Q: One glutamate on the target meets all three binding loops of this nanobody. The target is the bifunctional chorismate mutase/prephenate dehydratase PheA of Buchnera aphidicola subsp. Baizongia pistaciae.

Target: MTLKNALLAFRNAINILDKNLINLLAKRKQLSLNIAHTKVKNNYPVRDIEREQMLLKNLTILGEKHFLNKKYIESLFSIILEDSVLTQKKWIKKYNLNKYKLEKISFLGSFGSYSHLAAQKYAKKHSKILTDKIYKNFSDVITSVEQQQSTYAILPIENQSSGLIIEVYKLLQKTPLFIIGNIYIHANHCLLAKKYTPILKIQKIYSHIQPFKQCSKFISLFPNWKLSNTTSTSEAIQHVAKENDNTIAALGNESYGELNKLEVIAKNISNKRNNITQFIILAQKKTYITNKKTHLKTIILISKKNENCEKIIRNILHKNKITLLKLKYYVTSKVLLEKIFFIEIENIYCIKHILKQFTIEIKCIKILGCF

Starting nanobody: QVQLVESGGGVVQPGRSLRLSCAASGFTFDVQSMGWYRQAPGKQRELVASIKSEGDYTDYAFSVKGRFTISRDNSKNTMYLQMNSLKPEDTAVYYCARGYHWGAEYYFDVWGQGTQVTVSS

Predicted starting complex, target first:
């Protein structure tokens, strides 16, 4: 191994570590926003000097256990803490201004559904107070933003158990709206009942068929339970909440259970730990430009009749040293060998050159968003 | 006008088969998930089966799995429910529904008038 090759390897390793450091700092900043949300609700001040001093002390002790200089750690985290305070102050200022002008977010779902949780998560992530608007179908959700009745739409595009939500992908082909972000929601099925309900007294469980299927191993531990299907998990929770009956329970999400004053009797009861739904956020182009700050991903739609399209896509990305983050497709015509591809790529500053290459070689390309 | 029209219901003996059809009109069928629901007298309406817009994912109630098969023909805007090995417990009004589903989320907004299925000696 030459000295030049060893140095290159070490520099590549450092680049990977720096990406991880940035990701951790971003996650820490998000938690600071969550703290600001809590402080506003309870009228707590942003700056807590005793807490900050204790945190710095604990971090310098931890740093010394890993052979890091005390003054170095103090300087580093002092900068991080001041950024956290500034971030919280900016968020609270926006929160107070938004109290009088409420932006709206549209989704298909119900109060307490996973779509509602995704909307709440997006609002917290971006320091926004949003009014929920619930619609009966995805087309109306998208139309509400196209007609400026709402600022944002949030829609699911993939669920780990049921796959791609093709209905949404088909709408994305037609809409002029832009994808400005995404949110991941983990389905956390819980057994929910009235307060002080012993699990051994439960006789009947209400839920939709999907949670029953996903929790079948747990349910099998109680063979005497009668299972009653409902049209939604929200309906099941509402039914149990209305009844004065300590022998019934629901399977559904924890947040809606708590909203209806039910107690979590058991959680983490799904057969598989990972049932994640990916949601996207859509907005008008002017909102996209106004909210643009730093973009990590570009999402591109490619429509092509060529069976070699995936190979062409991968070749273009490889030649330009662009990381392919996701590639998904669905078949529109088996007879015509038509596929529609949705790709996520790592955003780079030379994106115009890459887009030009795609347009020359593929010809049927649409930029869905950059975030 | 969005319409869903069920057909194929009737009276059958236990162990026999029926095939229900749902003809859809007034909307783009191939972008919608579809489902069959049933309601027995004195009971709440329950999901029997559902199918995604491309037919690539189906889901069934535990009580009908292995006996019932949901399918769709997007070229004819029609959904089907093949019901085999019918039991008296399957007696209900069967409804066609249009909507969306993913994971544990089901949102059906348009319903047919229903077709009666009676399983009796």
């Amino acid at each position: 191994m030459t000295l030049k090759n060893a140095l290159l390897a070490f520099r590549n390793a450092i680049n990977i570590l720096d990406k991880n450091l940035i990701n951790l700092l971003a996650k820490r900043k998000q938690l600071s926003l969550n703290i600001a949300h809590t402080k506003v609700k309870n009228n707590y001040p942003v700056r807590d000097i005793e807490r900050e001093q204790m945190l710095l002390k604990n971090l310098t002790i931890l740093g010394e256990k890993h052979f890091l200089n005390k003054k170095y750690i103090e300087s580093l985290f002092s900068i991080i803490l001041e950024d956290s305070v500034l971030t919280q102050k900016k968020w609270i200022k926006k929160y107070n201004l938004n109290k009088y002008k409420l932006e709206k977010i549209s989704f298909l779902g119900s109060f307490g559904s996973y779509s509602h949780l995704a909307a709440q998560k997006y609002a917290k992530k971006h320091s926004k107070i949003l009014t929920d608007k619930i619609y009966k179908n995805f087309s109306d959700v998208i139309t509400s933003v196209e007609q400026q009745q709402s600022t944002y739409a949030i829609l699911p595009i993939e669920n780990q158990s049921s796959g791609l939500i093709i209905e949404v992908y088909k709408l994305l082909q037609k809409t002029p709206l832009f994808i400005i972000g995404n949110i991941y929601i983990h389905a956390n099925h819980c057994l929910l009942a009235k307060k002080y309900t012993p699990i051994l007294k439960i006789q009947k469980i209400y839920s939709h068929i999907q949670p029953f299927k996903q929790c079948s191993k747990f349910i099998s531990l109680f063979p005497n339970w009668k299972l009653s299907n409902t049209t939604s998990t929200s309906e099941a929770i509402q039914h149990v909440a209305k009844e004065n009956d300590n022998t019934i329970a629901a399977l559904g999400n924890e947040s809606y259970g708590e909203l209806n004053k039910l107690e979590v009797i058991a959680k983490n009861i799904s057969n598989k730990r990972n049932n994640i739904t990916q949601f996207i956020i859509l907005a008008q182009k002017k909102t996209y430009i106004t909210n643009k700050k730093t973009h990590l991903k570009t999402i591109i739609l490619i429509s092509k009749k060529n069976e070699n399209c995936e190979k062409i896509i991968r070749n273009i990305l490889h030649k330009n040293k662009i990381t392919l983050l996701k590639l998904k497709y669905y078949v529109t015509s088996k007879v015509l060998l038509e596929k529609i591809f949705f790709i996520e790529i790592e955003n780079i500053y030379c994106i115009k050159h890459i887009l030009k290459q795609f347009t020359i070689e593929i010809k049927c390309i649409k930029i869905l968003g950059c975030f | 006008q969005v319409q869903l029209v069920e057909s194929g219901g009737g009276v059958v003996q236990p162990g026999r088969s029926l095939r229900l059809s749902c003809a859809a009109s007034g909307f783009t069928f191939d972008v919608q998930s579809m489902g069959w629901y049933r309601q027995a007298p004195g009971k709440q309406r329950e999901l029997v089966a559902s199918i995604k817009s491309e037919g690539d994912y189906t889901d069934y109630a535990f009580s009908v799995k292995g006996r019932f098969t949901i399918s769709r023909d997007n070229s004819k805007n029609t959904m089907y429910l093949q019901m085999n090995s019918l039991k008296p417990e399957d007696t209900a009004v069967y409804y066609c529904a249009r909507g969306y589903h993913w994971g544990a989320e089901y949102y059906f907004d348009v319903w047919g008038q229903g077709t009666q299925v009676t399983v009796s000696s």

How should I read the comparisons?

A: Structures and binding effects alike are computed, not measured. Each step is compared with the incumbent, the best design so far. Numbering is sequential along each chain, making that glutamate Glu167.

Q: Does Y107L, in CDR3, bind more tightly or more loosely?

A: More loosely, by prediction. Leucine still touches target Leu108 and Gly109, as tyrosine does, but CDR1 loses hydrogen bonds. A flat ring may seat the binder better.

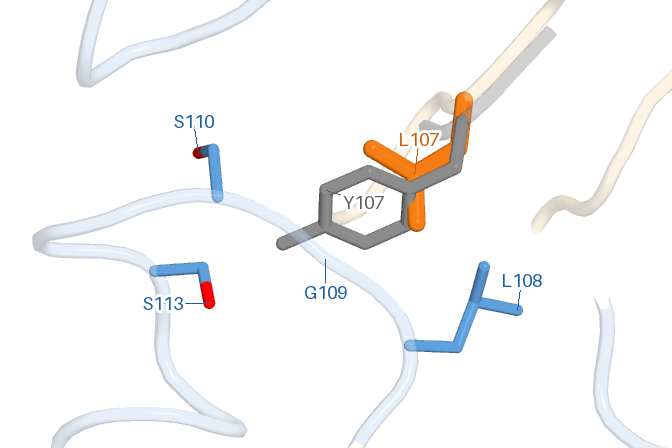
Y107L (old side chain gray, new orange) beside target Leu108 and Gly109 (blue). The close-ups each come from a single predicted structure, whose polar contacts are dashed; the text goes by what most predictions agree on, which may be fewer bonds.

Q: Evaluate V31R, in CDR1: better, worse or equivalent?

A: Equivalent in the model. Valine rests against target Lys170, whereas arginine brings a like charge near target Lys174. New hydrogen bonds from binder Ser53 to target Glu167 may offset the repulsion.

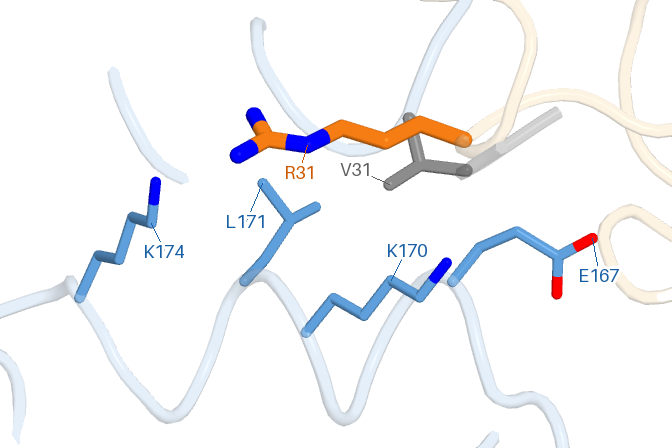
V31R with target Lys170 and Lys174.

Q: E105F, in CDR3, would impair recognition. True?

A: True, and the predicted loss is large. Glutamate lies against target Tyr114 and hydrogen-bonds to its backbone. Phenylalanine yields no reliable pose, so a need for polarity here is only an inference.

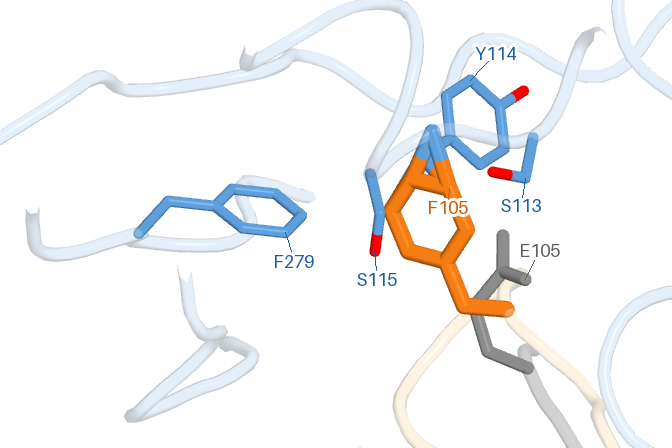
E105F with target Ser113, Tyr114 and Ser115.

Q: With Y107W, would the complex be more or less stable?

A: More stable, as computed, and this becomes the incumbent. Tryptophan keeps tyrosine's contacts with target Leu108 and Gly109 and reaches Ser110 and Ser113 too. Its broader ring probably covers more of this loop, where small residues leave the backbone accessible.

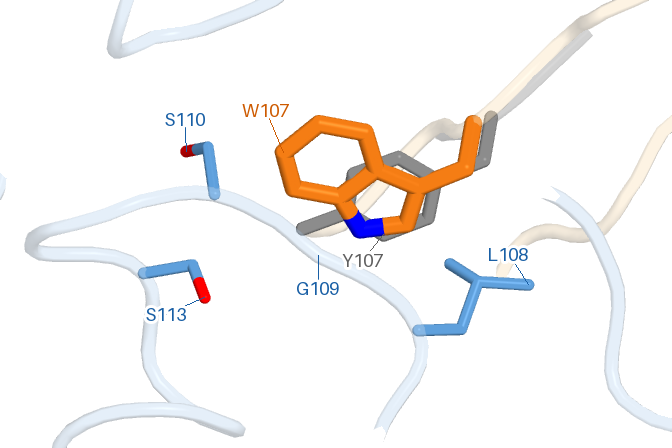
Y107W with target Leu108, Gly109, Ser110 and Ser113.

Q: What is the expected outcome of K52I, in CDR2?

A: Probably unchanged binding. Lysine hydrogen-bonds to the backbone of target Ser162 and Leu164, while isoleucine only grazes Ser162. The pose shifts, and new contacts, including binder Val31 against target Glu167, may compensate.

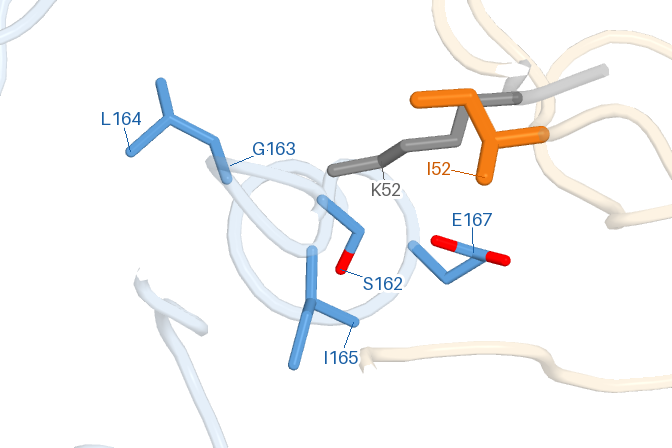
K52I with target Ser162 and Leu164.

Q: Is binding tighter or looser with K52Y?

A: Looser, the model says. Tyrosine touches and hydrogen-bonds to target Ser162 but gives up lysine's backbone bonds, and binder Ser33 loses its bonds to target Glu167. The rigid ring may unsettle its neighbours.

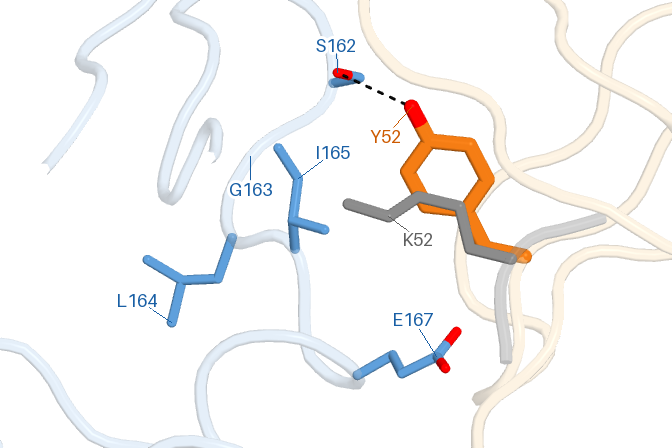
K52Y with target Ser162, Leu164 and Glu167.

Q: How does K52R rate: better, worse or equivalent?

A: A better predicted binder, and it is carried forward. Arginine keeps lysine's backbone bonds and adds packing against target Ser162 and Glu167. Its long, flexible arm and flat, hydrogen-donating tip seem to allow both. The gain comes although binder Glu105 loses its bond to target Tyr114.

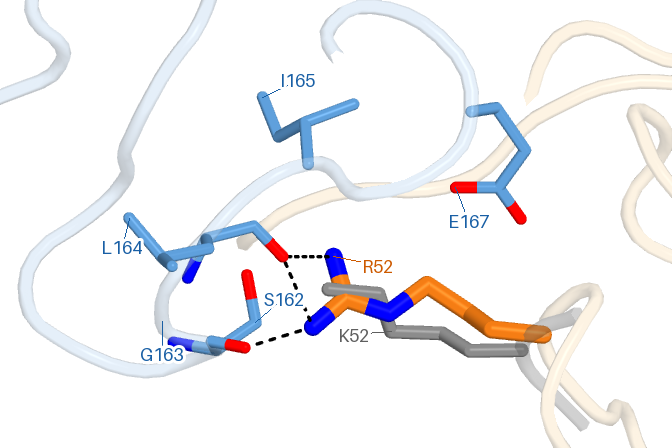
K52R with target Ser162, Leu164 and Glu167.

Q: R98T, in CDR3, would impair recognition. True?

A: Not true; predicted recognition stays steady. Arginine only brushes target Asn137 and threonine makes no lasting contact, so little seems to depend on this side chain. The incumbent keeps Arg98.

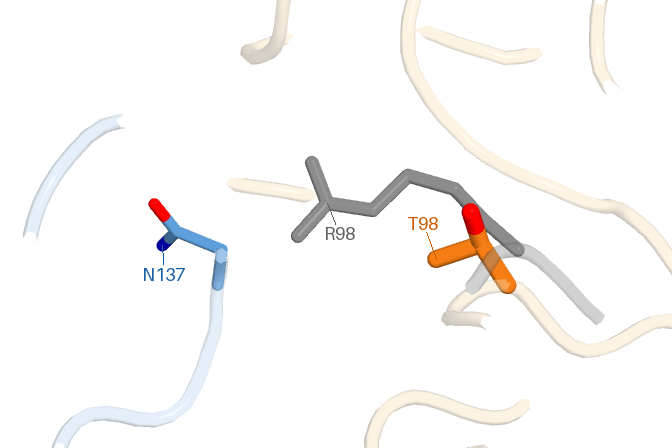
R98T with target Asn137.

Q: Would Q32W, in CDR1, make the complex more or less stable?

A: About equally stable in the model. Glutamine skims target Glu167, while tryptophan settles against target Asn137. Packing lost elsewhere, including binder Arg52 against target Glu167, may cancel the benefit.

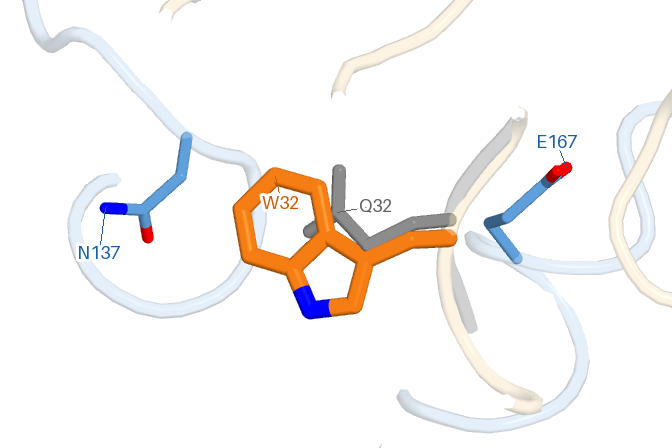
Q32W with target Asn137 and Glu167.

Q: What is expected of Q32Y?

A: Probably improved binding, so Tyr32 joins the incumbent. Tyrosine makes only glancing contact with target Asn137, Ser139 and Glu167, much as glutamine does with Glu167. These contacts do not explain the gain.

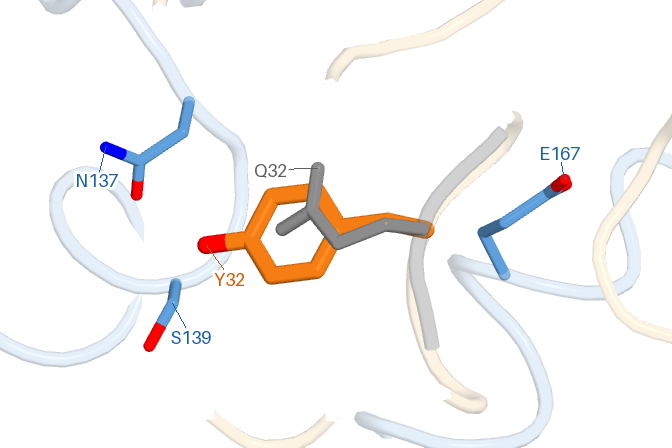
Q32Y with target Asn137, Ser139 and Glu167.

Q: Does Y32R+A104E, spanning CDR1 and CDR3, tighten or loosen binding?

A: Neither; it is predicted to bind about as well. Arginine, like tyrosine, hardly meets the target. Glutamate trades alanine's packing against target Pro211 for hydrogen bonds to His189 and Gln214, while binder Asp59 loses its salt bridge to target Lys213. The replacements' effects cannot be separated, and neither is kept.

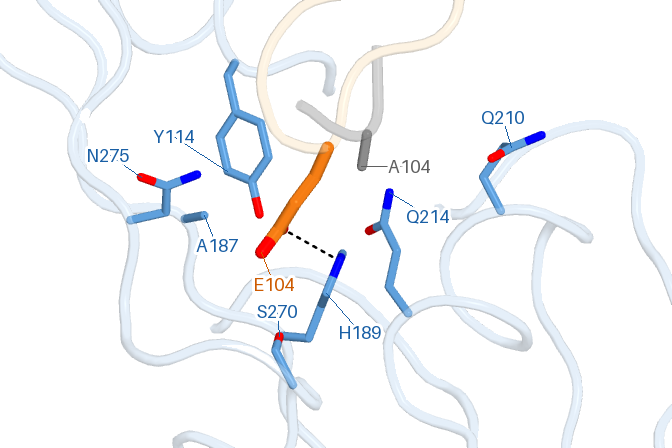
A104E with target His189, Gln210 and Gln214.

Q: Evaluate V31D+A104D.

A: A better binder by prediction, and the new incumbent. Binder Asp31 exchanges valine's contact with target Lys170 for a salt bridge to Lys174. Binder Asp104 gives up target Pro211 and only brushes Gln210 and Gln214. Binder Asp30 also pairs with target Lys334. Matching acids to these lysines plausibly helps, but neither replacement earns the credit alone.

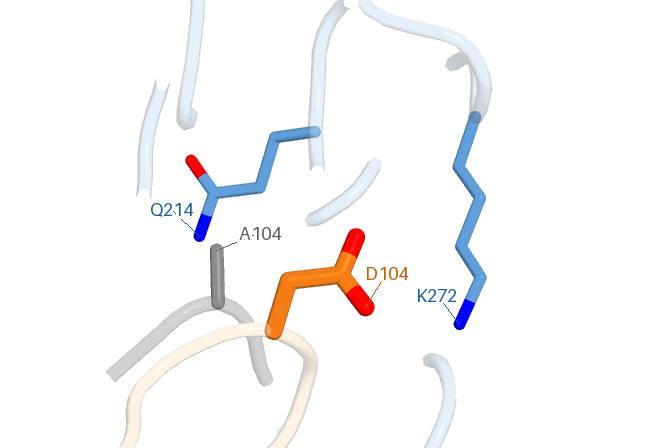
A104D with target Gln214 and Lys272, the old binder laid onto the new pose.

Q: R52H would impair recognition. True?

A: True, according to the prediction. Histidine still touches target Ser162 but loses arginine's backbone bonds to Ser162 and Leu164, and the salt bridges to target Lys174 and Lys334 disappear. As with tyrosine, a ring seems to fit poorly here.

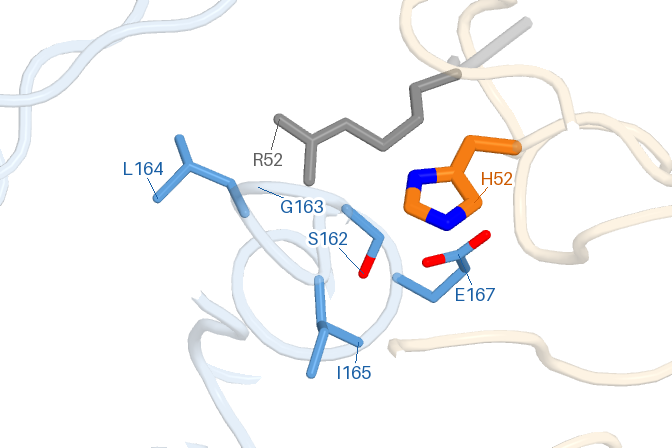
R52H with target Ser162 and Leu164.

Q: If S33Y+W102T went into CDR1 and CDR3, would the complex be more or less stable?

A: More stable, as modelled, and both are kept. Tyrosine lies against target Glu167 in place of serine's hydrogen bonds. Threonine retains tryptophan's contacts with target Phe138 and Pro156 but not Ile165. Binder Tyr32 gains a hydrogen bond to target Asn137, while binder Arg52 lets go of target Ser162. Enlarging one side chain while shrinking another may let the loops resettle, though each one's share is unknown.

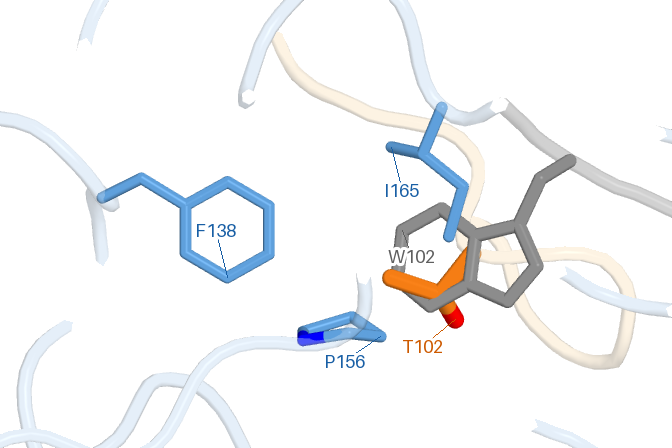
W102T with target Phe138, Pro156 and Ile165, the old binder laid onto the new pose.

Q: Which design ranks best overall?

A: The one carrying V31D+Q32Y+S33Y+K52R+W102T+A104D+Y107W. It is predicted to bind far better than the start, with a confidently modelled interface.

Its sequence: QVQLVESGGGVVQPGRSLRLSCAASGFTFDDYYMGWYRQAPGKQRELVASIRSEGDYTDYAFSVKGRFTISRDNSKNTMYLQMNSLKPEDTAVYYCARGYHTGDEYWFDVWGQGTQVTVSS

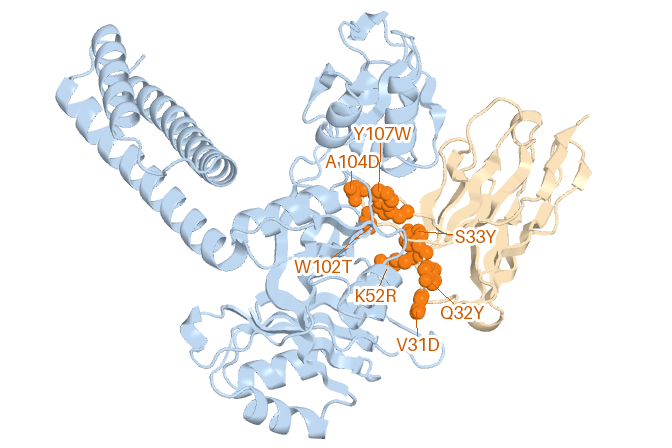
The final complex, target pale blue and binder pale orange, with side chains that differ from the start as orange spheres.

Q: What does this target want from a binder?

A: The predictions favor a broad aromatic at binder position 107, over the target's Leu108 to Ser113 stretch, and arginine at 52, bonding to the backbone of target Leu164. They favor keeping binder Glu105, which in the final pose hydrogen-bonds to target His208, Ser232 and Thr233. Acids face lysines: binder Asp31, Glu54 and Asp59 pair with target Lys174, Lys170 and Lys213, respectively. Binder Tyr100, never varied, lies against target Phe138 and Glu167.

Tyrosine is also favored at binder position 32, while Asp31 with Asp104, and Tyr33 with Thr102, are supported only as pairs. The predictions disfavor leucine at 107, tyrosine or histidine at 52 and, most strongly, phenylalanine at 105.